The target was a CinA C-terminal domain-containing protein from a Flavobacteriales bacterium, possibly a single domain of it.

Target sequence: MISVNHFVDQNLLDMIERLHDTLINNAYSISIAESCTGGFLSSCFTSRSGSSAYFKGSMVVYSDEAKIAFLDIDEKDIKNHGVASKNIVELMAKNIQKKFNTHFGLATTGYVDGISKLHKDPKKEIENYAWISLATDKFVYSKRLVLVEDRLNNIAVVSLALLELLRKEII

The binding site spanned strands, helices and neighbouring loops, and the binder was a helical miniprotein of 82 residues.

Starting binder: GFAEFIKVLLEEFEEIIENSSDLTDEEIQAKMLKAIREEEKEFNLNITSKQFQQLVVAIDLFVVNMDIGKKYLKELIKEAAQ

Predicted starting complex, target first:
């Protein structure tokens, strides 16, 4: 079990299986720019035999410097909007989509620690959040998620939410 | 009880989403968090930290897709009734 939320774990695995089949059957391709999820989301796909048919690659752009250097995000945009923002996650999704020339670009960024030492009160954990984004050929979708669980649970929630955005687009 | 509390929240979360066309995700989340606290008082409950965390997961799922959010709350209702 990758988290303590049984529903999230069950639906994450089920979603990957359904998306895997749909992506293959439609000859779709995806690429992923991961910050806060640290490669976890990419590994969910690559855990499936045959995922190379649609999974063209990903980048773990964990630091601001990595986003600038390897994902071509302008430092001014990070300064103006903050790294955990709608603007930045949408740029990450669009830019990874372009780099890998894929039908869909997926991106995650935000704060998944859930509880910092300064915010150990669970009722105050609403200050922790992440942004997810899905870039298609026509649109860029993004959503903000409120994160209050521990780190592993938050990564699983962020991953499931982004997979649901993709599912909604293609299933 | 907690099951009835979740049933009320499910209806309120659904209503919030249905009336959210002009709201940002942050505004939707704030309304849902407020609903949790107001209904906690109304039901005279003292929900645990774990229960609160589960309800925030529901908020995230509702924001992405109401159908998966509703499925999750229905599972919580089922568990609470045991």
């Amino acid at each position: 079990m990758i988290s303590v939320n049984h529903f999230v774990d069950q639906n994450l695995l089920d979603m990957i299986e359904r998306l895997h089949d749909t992506l293959i059957n439609n000859a779709y391709s995806i690429s992923i720019a991961e910050s806060c999820t640290g490669g976890f989301l990419s590994s969910c796909f690559t855990s499936r035999s045959g995922s190379s048919a649609y999974f063209k690659g990903s980048m773990v752009v964990y630091s601001d410097e990595a986003k600038i250097a390897f994902l071509d995000i302008d430092e001014k945009d990070i300064k103006n909007h903050g790294v955990a923002s709608k603007n930045i996650v949408e740029l990450m999704a669009k830019n990874i989509q372009k780099k890998f020339n894929t039908h869909f670009g997926l991106a995650t960024t935000g704060y998944v620690d859930g509880i910092s030492k300064l915010h150990k009160d669970p009722k105050k954990e609403i200050e922790n959040y992440a942004w997810i984004s899905l870039a298609t050929d026509k649109f860029v979708y993004s959503k903000r998620l409120v994160l209050v669980e521990d780190r592993l649970n938050n990564i699983a929630v962020v991953s499931l939410a982004l997979l649901e955005l993709l599912r909604k687009e293609i299933i | 009880g907690f099951a009835e509390f979740i049933k009320v929240l499910l209806e309120e979360f659904e209503e919030i989403i249905e009336n959210s066309s002009d709201l940002t995700d942050e505004e939707i989340q704030a309304k849902m968090l407020k609903a949790i606290r107001e209904e906690e008082k109304e039901f005279n409950l003292n929900i645990t930290s774990k229960q609160f965390q589960q309800l925030v997961v529901a908020i995230d799922l509702f924001v992405v897709n109401m159908d998966i959010g509703k499925k999750y709350l229905k599972e919580l209702i089922k568990e609470a009734a045991q």

All structures and binding effects here came from computation rather than measurement. Substituted residues belong to the binder, and their contact partners to the target. Each mutant was compared with the parent sequence, the best design up to that point.

## Mutant 1

Glu26Arg and Val56Ala altered residues that lay against target Arg144 and Val146/Val148, respectively. The mutant was far less likely to bind, by the model, and had no reliable pose. Charge repulsion, lost hydrophobic contact or both may have been responsible.

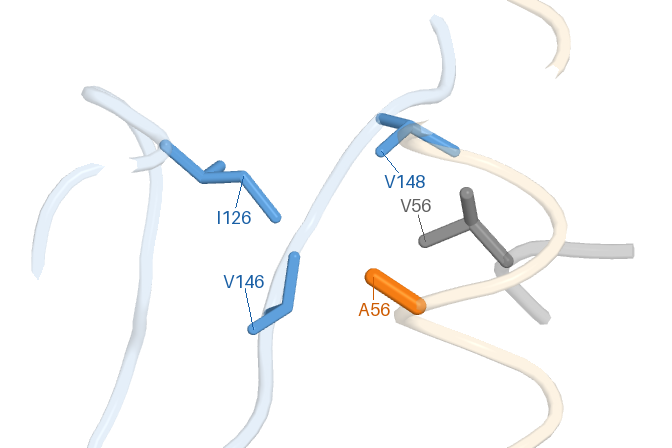
Val56Ala near Ile126, Val146 and Val148, with the old side chain gray, the new one orange and target residues blue. Dashes in these pictures mark polar contacts in a single prediction; the text goes by what most predictions agree on, which may be fewer bonds.

## Mutant 2

Asp25Asn, Glu26Lys and Ser49Arg came together. Asp25 had formed a salt bridge with target Lys143, Glu26 had touched Arg144, and Ser49 had no stable partner. The predicted loss was large, and no dependable pose emerged. Removing two acids beside basic target residues was a plausible cause.

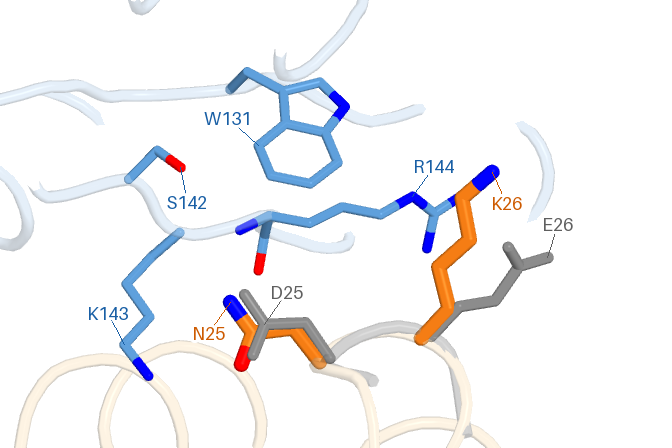
Asp25Asn and Glu26Lys overlaid on the parent's pose, near target Lys143 and Arg144.

## Mutant 3

Asp25Glu lengthened the partner of target Lys143, while Arg37Lys changed a residue without lasting contact. The mutant scored far below the parent sequence and could not be placed confidently. Both charges were preserved, so side-chain geometry may have mattered.

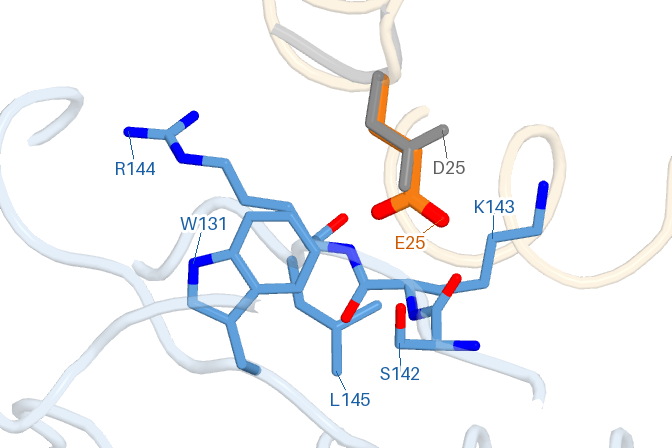
Asp25Glu overlaid on the parent's pose, near target Lys143 and Arg144.

## Mutant 4

Gln53Arg, Asp60Asn and Leu61Phe all fell in helix 3. Gln53 had touched target Val148 and Glu149, Asp60 had hydrogen-bonded to the Val146 backbone, and Leu61 had met Phe7. The combination was expected to enhance affinity and became the parent sequence. Arg53 formed a salt bridge with Glu149, Asn60 kept the backbone bond, and Phe61 additionally reached Val8 and Leu160. Fuller hydrophobic packing and an uncharged residue amid nonpolar neighbours may both have helped.

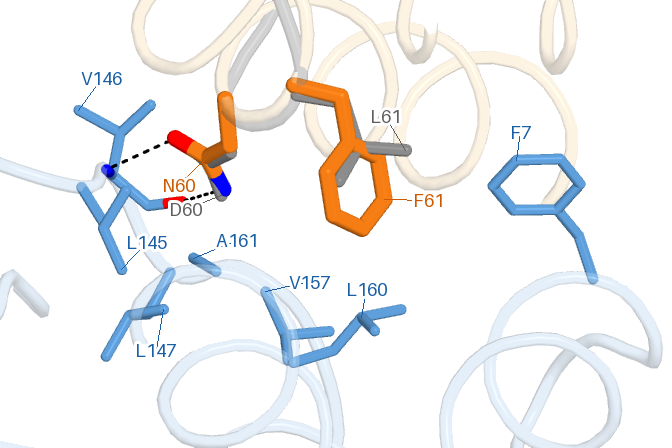
Asp60Asn and Leu61Phe among target Phe7, Leu145, Val146 and Leu160.

## Mutant 5

Val57Ile enlarged a residue beside target Glu149, and Asn65Ser shortened a loop residue hydrogen-bonded to Glu164. The pair brought a predicted gain and was carried forward. Ile57 and Ser65 kept those contacts, Ser65 also touched Lys168, and binder Asp67 paired with Arg167 despite nearby Glu164. The smaller serine perhaps let the loop settle closer.

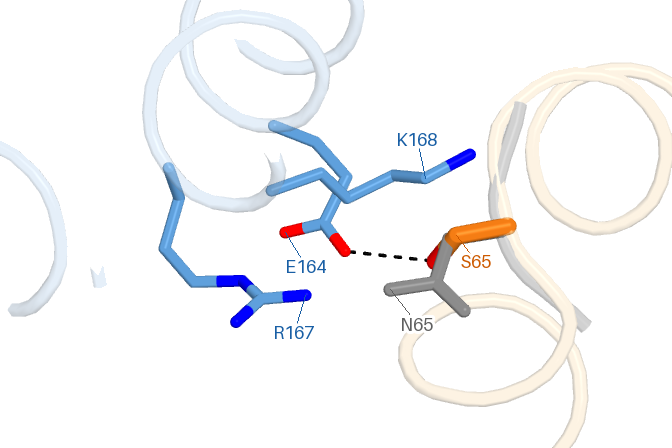
Asn65Ser beside target Glu164, Arg167 and Lys168.

## Mutant 6

Arg37Met replaced a residue with no regular partner, and Phe61Ile removed the ring contacting target Phe7, Val8 and Leu160. Together they were predicted to diminish binding sharply. Met37 found no partner, and Ile61 retained only Phe7, suggesting that its short, branched side chain could not span the patch.

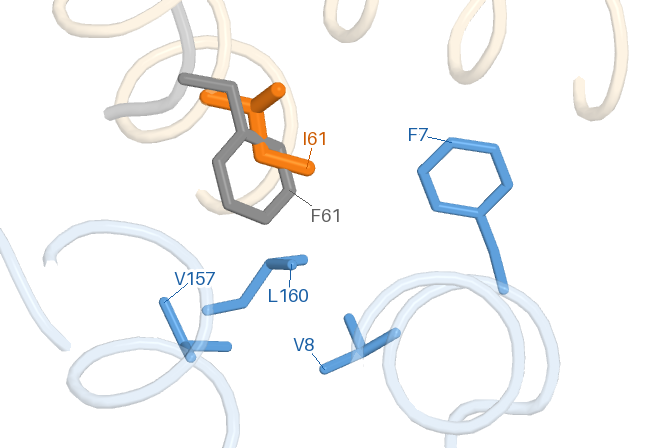
Phe61Ile facing target Phe7, Val8 and Leu160.

## Mutant 7

Asp25Tyr, Glu26Gln and Arg53Lys changed the salt-bridge partners of target Lys143, Arg144 and Glu149, respectively. A large predicted loss followed. Tyr25 reached Trp131 and made new hydrogen bonds, but all three bridges vanished. Losing the acids facing the basic strand probably contributed.

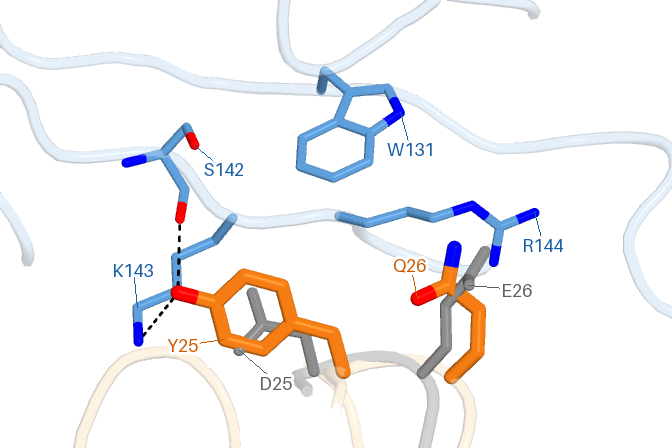
Asp25Tyr and Glu26Gln near target Trp131, Lys143 and Arg144.

## Mutant 8

Arg37Tyr accompanied Asp67Ile and Lys71His. Arg37 had lacked a consistent contact, Asp67 had paired with target Arg167, and Lys71 had touched Phe7 and hydrogen-bonded to Asn11. This mutant was expected to reduce affinity greatly. Tyr37 settled against Lys120 and Pro122, apparently too little to offset the broken links to Arg167, Asn11 and Lys143.

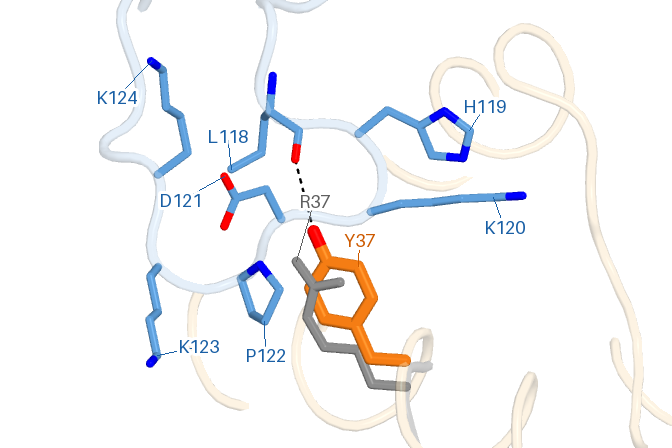
Arg37Tyr beside the target loop containing Lys120 and Pro122.

## Mutant 9

Glu26Asp shortened the acid paired with target Arg144, and Phe61Met replaced the ring against Phe7, Val8 and Leu160. Predicted binding was essentially unchanged, so the parent sequence stayed. Asp26 preserved the salt bridge, while Met61 lay against Leu160 and Ala161. Flexible methionine seemed able to fit where isoleucine had fitted poorly.

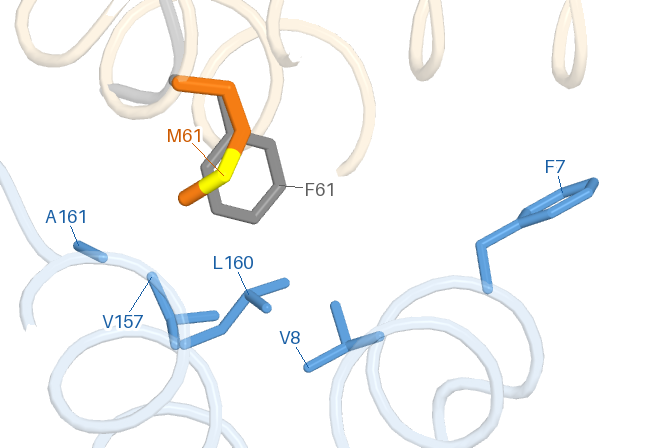
Phe61Met near target Phe7, Leu160 and Ala161.

## Mutant 10

Phe5Met, Ile68Phe and Lys71Glu were combined. Phe5 had no persistent target contact, Ile68 had touched Leu160 and Glu164, and Lys71 had contacted Phe7 and Asn11. The mutant scored above the parent sequence and replaced it. Phe68 added Phe7, Asn11 and Met15 to its neighbours, Glu71 kept only Phe7, and Met5 remained unengaged. The ring's wider coverage plausibly outweighed the salt bridges lost by binder Asp25 and Asp67, although no mutant isolated it.

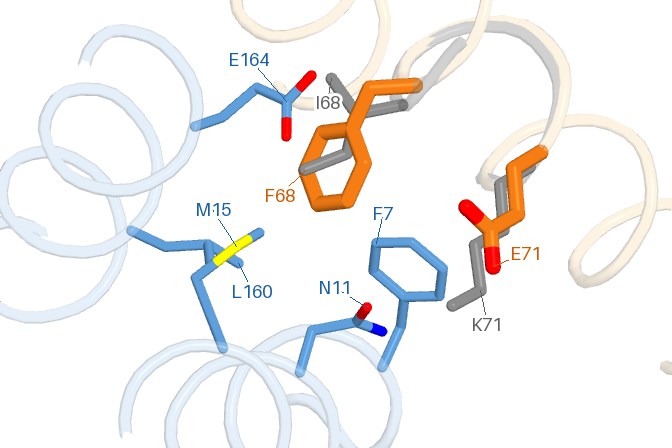
Ile68Phe and Lys71Glu near target Phe7, Asn11, Met15 and Leu160.

## Mutant 11

Leu33Gly, Arg37Met and Phe61Ile removed side chains contacting target Ile126, the His119 backbone and the Phe7 patch, respectively. By the model, binding became much less likely. Gly33 and Met37 held no contacts, and Ile61 only grazed Leu160. Packing was probably weakened, and glycine may also have destabilized helix 2.

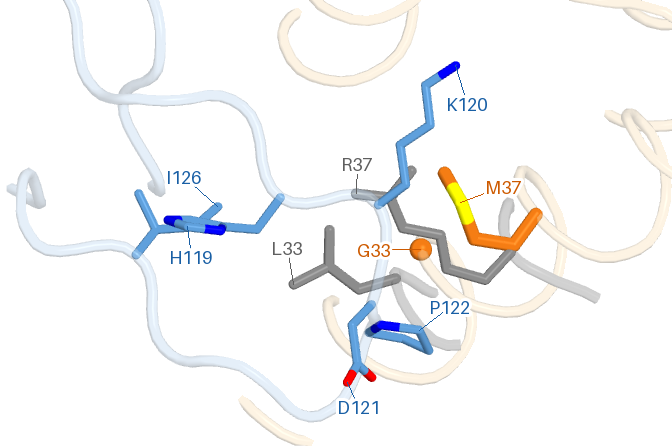
Leu33Gly and Arg37Met near target His119 and Ile126.

## Mutant 12

Glu26Gln, Asn60Trp and Tyr72Ile altered partners of target Arg144, Leu145/Val146 and Phe7, respectively. They were predicted to diminish binding substantially. Trp60 touched more residues, but Gln26 lost the salt bridge and Ile72 lost Phe7. The bulky tryptophan may also have crowded its neighbours, since binder Val56 left Val146.

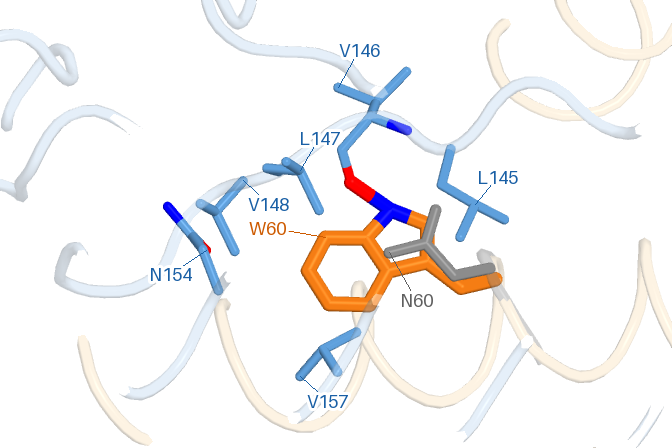
Asn60Trp against target Leu145, Val146, Leu147, Val148 and Val157.

## Mutant 13

Gln29Glu and Asn60Gln changed residues hydrogen-bonded to the target strand at Arg144 and Val146, respectively. The mutant scored well below the parent sequence. Gln60 kept its bond, but Glu29 switched to Lys143, and binder Asp25 and Glu26 lost contacts with Arg144. Glutamate cannot donate a side-chain hydrogen bond as glutamine does, which may have loosened helix 2 from the strand.

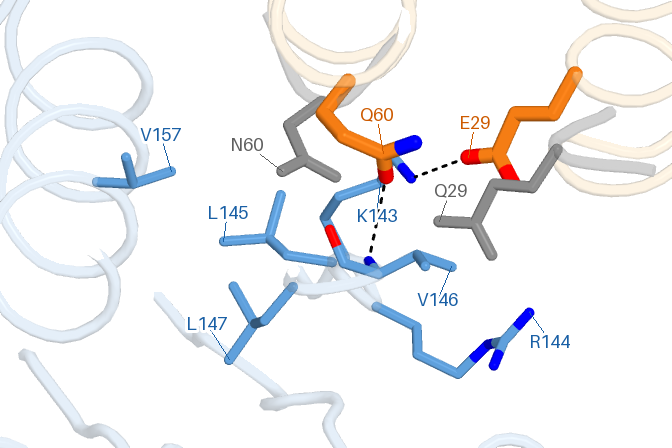
Gln29Glu and Asn60Gln along target Lys143, Arg144 and Val146.

## Mutant 14

Asp25Asn came with Ile47Pro and Tyr72Asp. Asp25 had hydrogen-bonded to the target's Arg144 backbone, Ile47 had brushed Lys120, and Tyr72 had rested on Phe7. The model predicted a steep loss. Asn25 hardly met the strand, Pro47 skimmed His119, and Asp72 stayed on Phe7. The missing backbone bond and a charge against an aromatic ring were both possible causes.

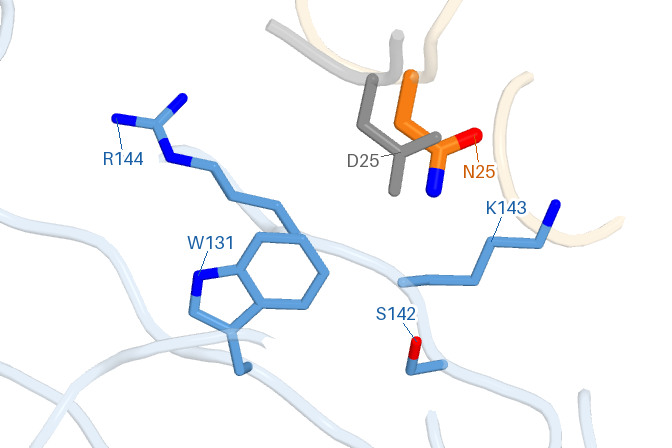
Asp25Asn near target Ser142, Lys143 and Arg144.

## Mutant 15

Ile47Met changed the residue brushing target Lys120, and Arg53Asn removed the partner of Glu149. The mutant scored about level with the parent sequence, which was retained. Met47 lightly touched His119, while Asn53 hydrogen-bonded to the Val148 backbone, perhaps compensating for the lost salt bridge.

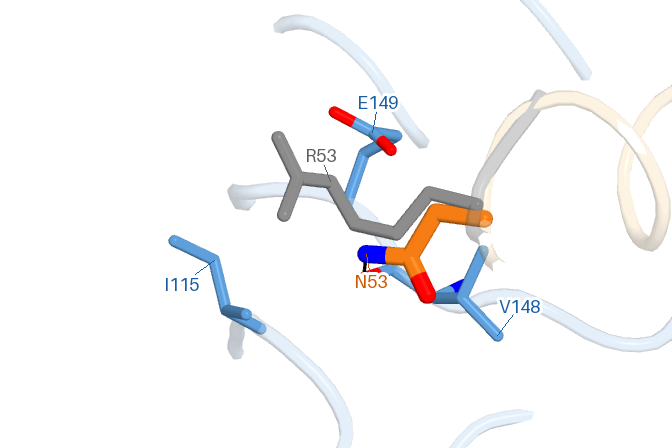
Arg53Asn near target Val148 and Glu149.

## What the predictions favored

Mutant 10 was the best design overall, with a confidently modelled interface and a large predicted gain over the start. It carried Phe5Met, Gln53Arg, Val57Ile, Asp60Asn, Leu61Phe, Asn65Ser, Ile68Phe and Lys71Glu.

Final binder: GFAEMIKVLLEEFEEIIENSSDLTDEEIQAKMLKAIREEEKEFNLNITSKQFRQLVIAINFFVVSMDFGKEYLKELIKEAAQ

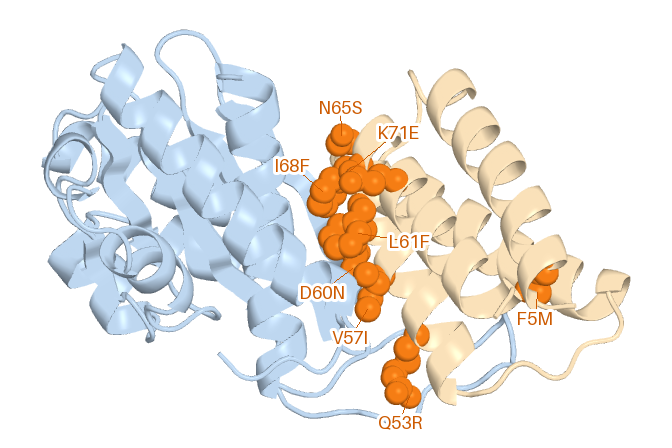
The final complex, with the target pale blue, the binder pale orange and side chains differing from the start as orange spheres.

Because substitutions always came in groups, individual preferences remained inferences. On the target's helices, the predictions favored broad hydrophobic coverage around Phe7 and Leu160: phenylalanine or methionine at binder position 61, and aromatic rings at 68 and 72. A small polar residue at 65 suited target Glu164.

Along the target strand from Lys143 to Val148, they favored Asp25, an acid at 26, hydrogen bonds from Gln29 and Asn60, and nonpolar packing from Val56. Arginine or asparagine served at 53, while Leu33 and Arg37 met the neighbouring target loop.

The changes to avoid, judging by the mutants with predicted losses, were replacing Asp25 or Arg37, removing the negative charge at 26, adding one at 29, enlarging Asn60, placing isoleucine at 61, and stripping away packing at 33, 56 or 72.